Biochemist: The target is methylmalonyl-CoA epimerase from a Euryarchaeota archaeon, and the design is a 70-residue minibinder.

Target sequence: MGDVKVDHIGIATKSIKDSSLIWEILGFTDAGQEIVADQGVKVKIYSADQGTKIELLEPLGEETPIGKFIKKRGPGIQQIAISVHDIKRTIIELKKMDIKLINEVPTKGANGNLIAFIHPSSTGGILIELVEENQ

Starting design: MRELTAQEKKFFELRELAEKAAEEDELGELVAKAYDIIAGAYLADYAKKNGLTYEEALKLMRELEAEYER

A model of the two together, with the target as the first chain:
Amino acid sequence: MGDVKVDHIGIATKSIKDSSLIWEILGFTDAGQEIVADQGVKVKIYSADQGTKIELLEPLGEETPIGKFIKKRGPGIQQIAISVHDIKRTIIELKKMDIKLINEVPTKGANGNLIAFIHPSSTGGILIELVEENQ
Amino acid sequence: MRELTAQEKKFFELRELAEKAAEEDELGELVAKAYDIIAGAYLADYAKKNGLTYEEALKLMRELEAEYER
């Protein structure tokens, strides 16, 4: 499986404005903000010195994926993304251990990264994203 | 009316999976979010292959959906 690192943590919040200050106080660097229209979410990104990112996720409406998460669970960690050296091999090994995947074939995301998700029934209720950086 | 390409069919399949997951249990909104992210990645790749912006591709998917649904 090789080395693993936390790539980012996605945190659902009702308001980026009300949630952002603590990250700045703790010393994270403001890495920008964008709207992801197809997911109905505004994303604020804070970076740590080693490159791990905090993504604050503010829903643009109650019927968006993040809006529904907050309605059912309240604000909080929505997902953790883990970078892995070899996502295909990692998926094969997870399947051998009866770990449930949402997608067993990695999907090519933005910037050419490969992604796959572990079903939260196998993680104690956390959505884990696996990412393989490949540039 | 042309046949949907494999990539277009996959995009719609992922969206349907997100909708079904959201209805199932307390973990369903997490699974639905995962399918939405996967669908967005598929749409981004579709847009690149067809010389479209992401928003143009999204608009095209909406038009195709209206044409092929109720």

How does it sit?

Structural biologist: Mostly along its second helix. There L30, V31, A34, Y35, I37 and I38 cover a largely hydrophobic target surface that includes F69, I102, F117, P120 and L127. Binder E29 pairs with target R73, L27 in the preceding loop meets target P120 and S121, and Y54 in the third helix reaches target D38. These structures and all effects on binding are predictions, presumably sensible but not measured.

Biochemist: The first step makes A34V and Y35L in the second helix. Both old residues touch target I102, and A34 also meets F117 and L127.

Structural biologist: The predicted loss is large, and the model cannot place the binder reliably. Branched valine may crowd the space alanine occupies, though losing the tyrosine could also matter.

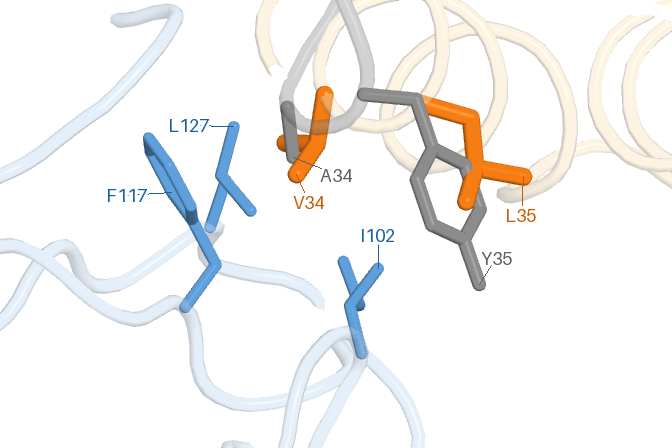
A34V and Y35L near target I102, F117 and L127, with old side chains gray, new ones orange and target residues blue. Here and below, any dashes link polar atoms that lie close in one sampled model; some don't hold up in repeat predictions, and the text doesn't count them.

Biochemist: What about L27Y with I38L? L27 rests against target P120 and S121, and I38 against N103, T107 and F117.

Structural biologist: The pair ranks higher and becomes the baseline. Y27 adds target H119 and G125, while L38 adds I115, although binder V31 loses target P120. A broad ring and a differently branched side chain probably cover more surface, but their shares cannot be separated.

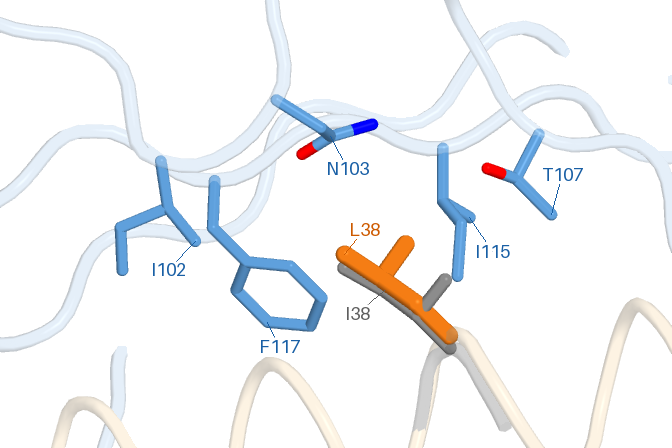
I38L beside target I102, N103, T107, I115 and F117.

Biochemist: Next come L30T, A41N and K48F, all in the second helix. L30 contacts target F69, P120 and L127; A41 only grazes T107 through G109, and K48 grazes A110.

Structural biologist: Predicted affinity decreases, so none is kept. N41 settles against target K108 and G109, F48 finds no lasting partner, and T30 loses F69. Threonine may be too short to span that patch.

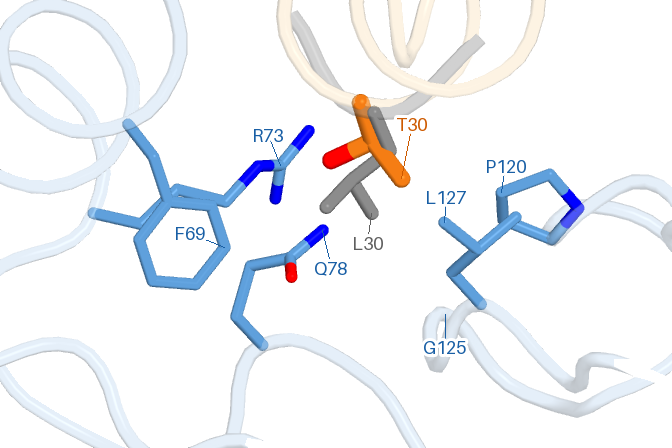
L30T among target F69, P120 and L127.

Biochemist: And Y27S alone? The loop tyrosine covers target H119, P120, S121 and G125.

Structural biologist: It comes out behind in the prediction. Serine retains only P120, which suggests that the ring's breadth is useful here. Y27 stays.

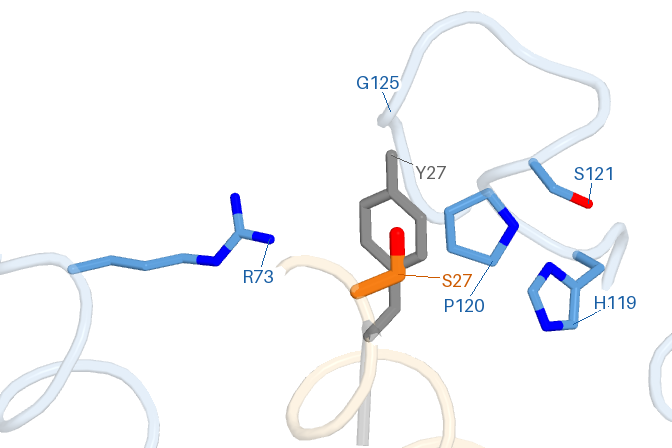
Y27S near target H119, P120, S121 and G125.

Biochemist: Now E29R, A44S and D45N, along the second helix. E29 lies against target F69 and forms salt bridges with K72 and R73. A44 touches target A110, and D45 brushes K108.

Structural biologist: This ranks far lower. S44 keeps its contact and N45 hydrogen-bonds to the backbone of target K108, but R29 gives up the salt bridges and brings positive charge close to K72. That reversal is the likeliest cause.

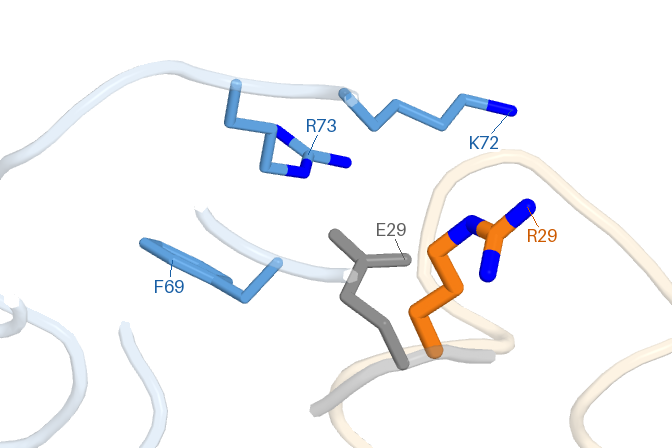
E29R facing target F69, K72 and R73.

Biochemist: What does V31W do? That valine, in the same helix, sits against target I102 and H119.

Structural biologist: Predicted affinity decreases sharply, and no dependable binding arrangement emerges. Tryptophan is probably too bulky for a spot where the helix runs close to the target.

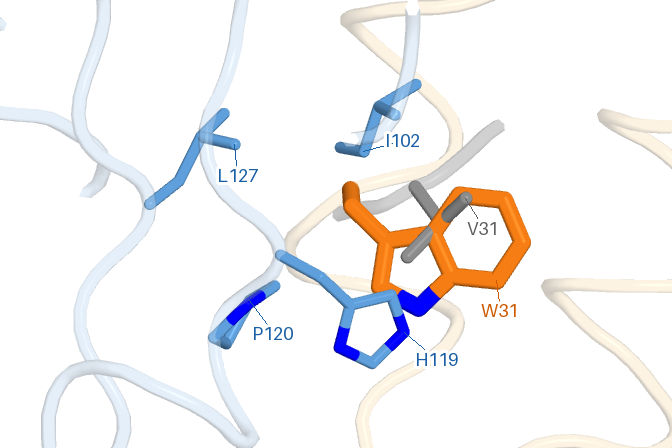
V31W near target I102, H119, P120 and L127.

Biochemist: Then Y27N, E29R and L30A together. These residues cover the target around P120, pair with K72 and R73, and contact F69 and L127, respectively.

Structural biologist: The design falls far behind in the prediction, with its placement uncertain. Shrinking two side chains and reversing a charge could each hurt. The baseline still carries only L27Y and I38L.

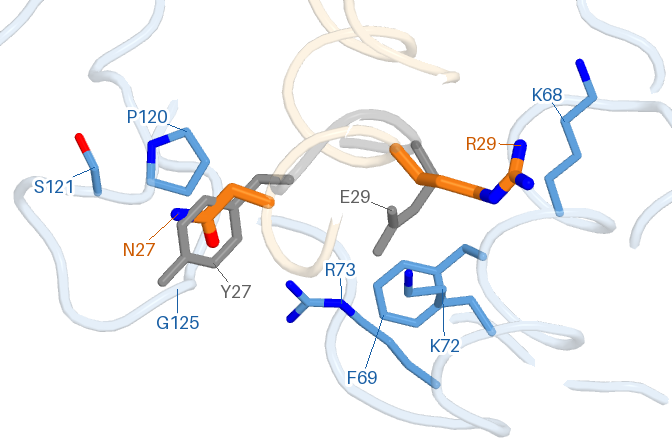
Y27N and E29R near target K72, R73, P120 and S121.

Biochemist: How about K33N? The lysine, in the second helix, lies along target P65, I66 and Q78.

Structural biologist: That is a predicted gain, and it joins the baseline. N33 hydrogen-bonds to target Q78 and the backbone of P65. Elsewhere, binder D36 gains a salt bridge with target K68, and I37 a backbone hydrogen bond to Q39. A short, neutral amide may suit this partly polar site better than a flexible, charged lysine.

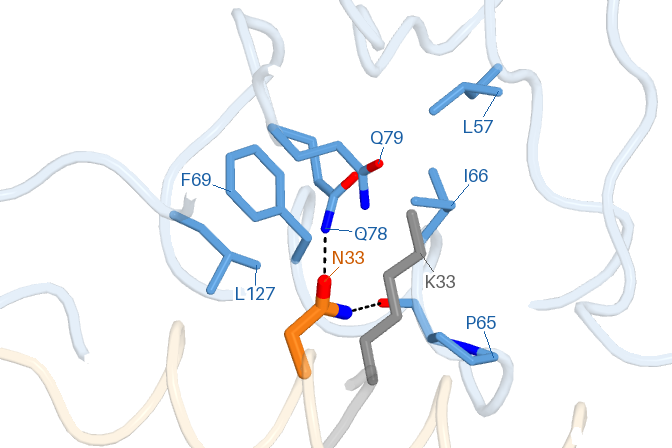
K33N beside target P65, I66, Q78 and Q79.

Biochemist: The next step combines N33W, D45R and Y54R. N33 has those hydrogen bonds, D45 skims target K108 and G109, and Y54 contacts A37 and D38, bonding to the latter's backbone.

Structural biologist: It comes out ahead in the prediction, so all three carry forward. W33 spreads across target Q39, V41, P65, I66 and Q78 and hydrogen-bonds to Q79. R45 bonds to the backbone of target K108 and touches G109, while R54 meets V36 and forms a salt bridge with D38. Tryptophan offers both a broad surface and a hydrogen-bond donor, and the arginines have the reach for polar partners. Any of these could contribute.

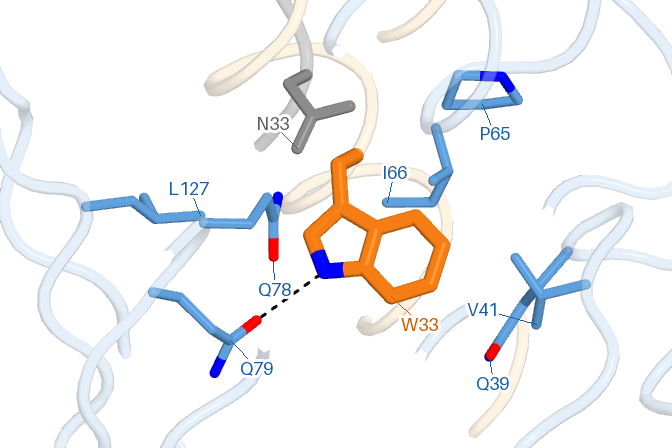
N33W among target Q39, V41, P65, I66, Q78 and Q79.

Biochemist: What follows from E26Y, A34R and L38F? Loop residue E26 makes a backbone hydrogen bond with target K72. A34 faces target I102 and F117, and L38 meets N103, T107, I115 and F117.

Structural biologist: A large predicted loss, with no trustworthy placement. Arginine puts bulk and charge against a hydrophobic surface, and phenylalanine may add crowding, though neither is isolated.

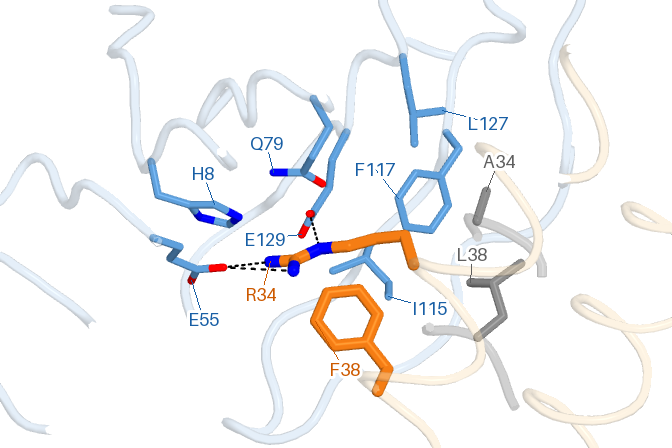
A34R and L38F near target I115, F117 and L127.

Biochemist: And A41S? That alanine, later in the second helix, just skims target T107, K108 and G109.

Structural biologist: The ranking is essentially unchanged, and alanine stays. Serine brushes the same residues plus I115, so its hydroxyl seems to find little to do.

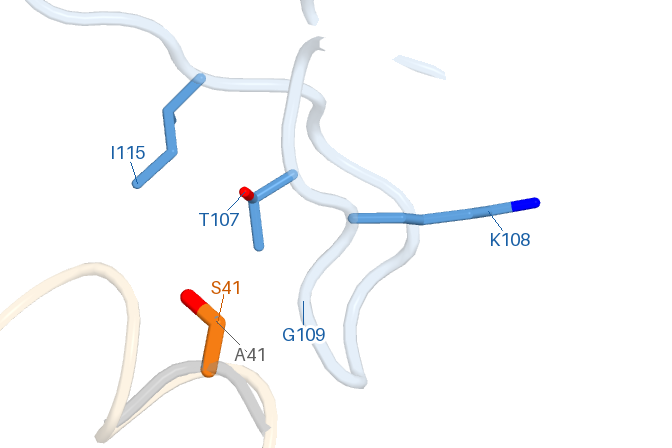
A41S beside target T107, K108, G109 and I115.

Biochemist: Now E29D, V31T and A44S. E29 pairs with target K72 and R73, V31 meets I102 and H119, and A44 lightly touches A110.

Structural biologist: They come out level in the prediction and are not adopted. D29 preserves both salt bridges, and T31 and S44 keep the old contacts. Retaining the charge at 29 and the shape at 31 appears sufficient.

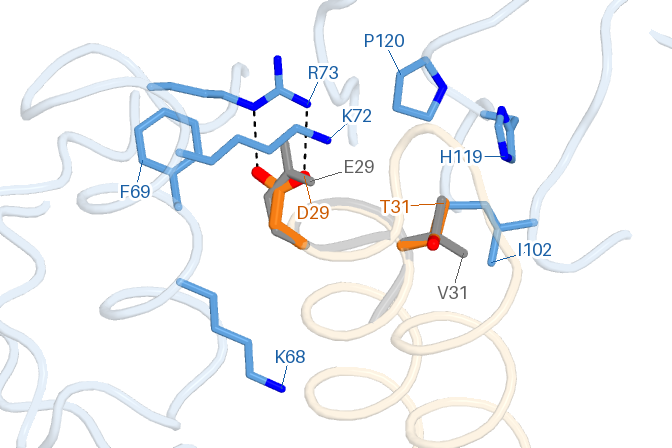
E29D and V31T near target K72, R73, I102 and H119.

Biochemist: What about A34R with R54Y and L58Y? A34 sits against target I102 and F117. In the third helix, R54 pairs with target D38, and L58 touches A37 and D38.

Structural biologist: That ranks much lower, and the model settles on no convincing complex. Tyrosine at 54 was present in earlier baselines that docked, so I suspect R34 more, although Y58 could contribute.

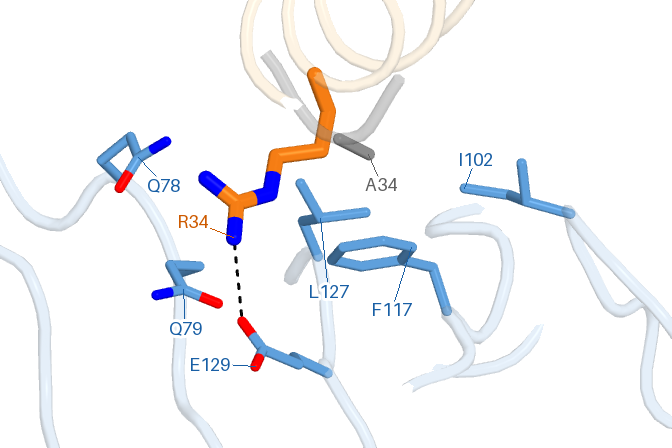
A34R near target I102, F117 and L127.

Biochemist: Then E26Q, A34T and R45Q. The old residues meet target K72, the I102 and F117 surface, and K108 and G109, in that order.

Structural biologist: Predicted affinity decreases steeply. Q26 keeps its backbone bond and adds target R73, T34 adds L127, and Q45 keeps K108 but loses G109. Binder D25, W33 and L58 lose contact with target H119, Q39 and A37, respectively. The contacts don't clearly explain so large a drop; branched threonine may nudge the helix out of its seat.

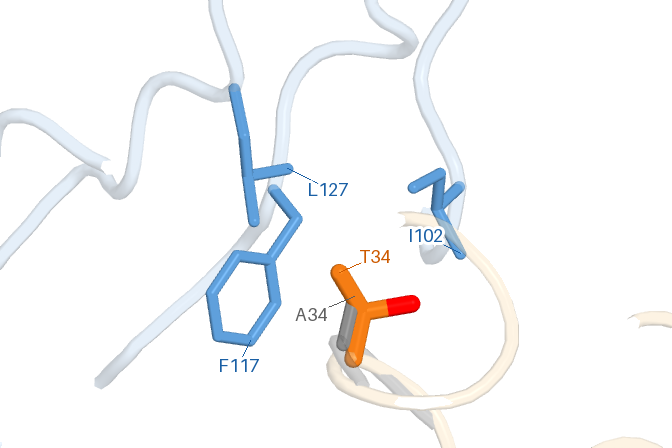
A34T against target I102, F117 and L127.

Biochemist: What happens with L30Q alone? The leucine now contacts target F69, Q78, P120 and L127.

Structural biologist: Predicted affinity holds about steady, and leucine remains. Q30 keeps F69, P120 and L127 and hydrogen-bonds to the backbone of target G125. Given that threonine and alanine appeared in lower-ranked designs, reach may matter more here than strict hydrophobicity.

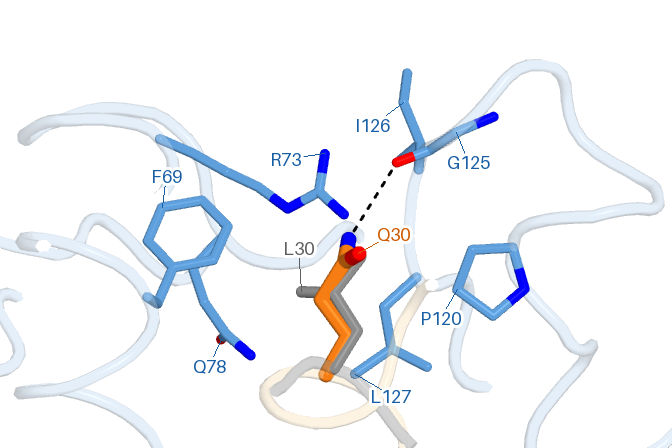
L30Q among target F69, P120, G125 and L127.

Biochemist: And W33Q, L38I and R45D? W33 fills the site around target V41, P65 and Q79, L38 spans N103, T107, I115 and F117, and R45 bonds to the K108 backbone.

Structural biologist: The prediction puts this far behind. Q33 hydrogen-bonds to target P65 and Q78 but loses Q39, V41, I66 and Q79. I38 loses target I115, and D45 has no stable partner. The losses probably add up along the helix.

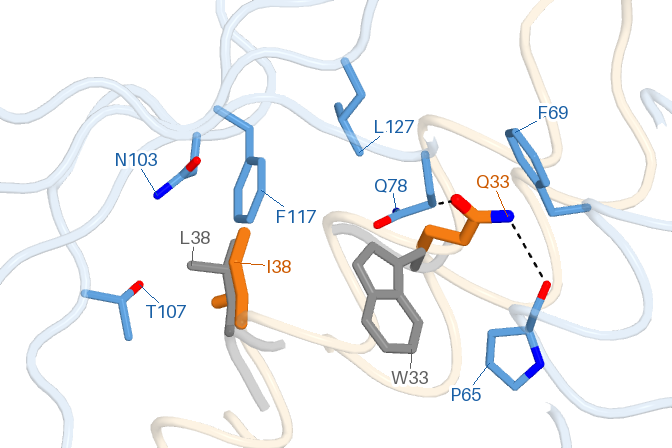
W33Q and L38I near target P65, Q78, T107 and F117.

Biochemist: How about E23K with A41S? E23, in the first helix, has no persistent target contact, and A41 grazes T107 through G109.

Structural biologist: It ranks about the same, so the baseline stands. K23 also stays clear of the target, and S41 makes only glancing contact. Reversing a charge away from the interface seems to matter little.

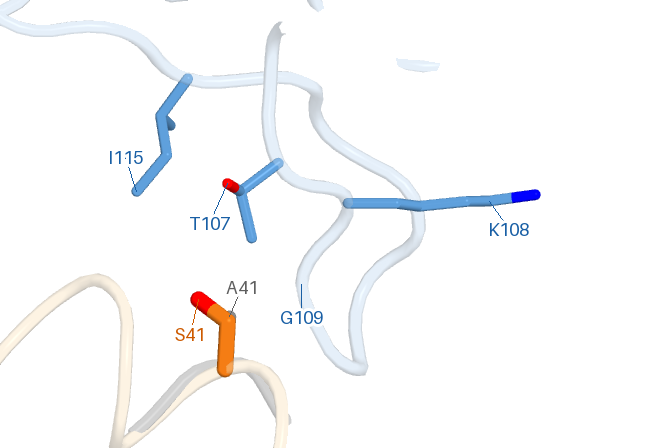
A41S near target T107, K108, G109 and I115.

Biochemist: Which design is best overall?

Structural biologist: The one carrying L27Y, K33W, I38L, D45R and Y54R. It ranks far higher than the start, and its interface is predicted with confidence.

Final design: MRELTAQEKKFFELRELAEKAAEEDEYGELVAWAYDILAGAYLARYAKKNGLTREEALKLMRELEAEYER

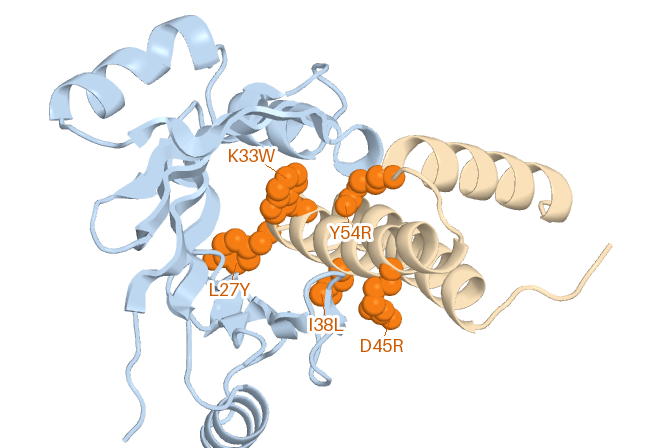
The whole final complex, with the target pale blue, the binder pale orange and side chains that differ from the start as orange spheres.

Biochemist: So what does this target want from a binder?

Structural biologist: The predictions favor a helix fitted closely over target I102, F117 and L127. That means something valine-sized at binder position 31, alanine at 34, and leucine at 38 reaching target I115. Position 30 seems to need the length of leucine or glutamine. Broad aromatics suit 27, over target P120, and 33, where tryptophan also bonds to target Q79. Position 29 favors an acid facing target K72 and R73. Arginines at 45 and 54 engage the target's K108 backbone and D38, though their benefit is seen only together with W33.

The predictions argue against bulk at 31, a small residue at 27 and positive charge at 29. Avoid enlarging 34 as well: every design that does so ranks far lower, although each also carries other mutations.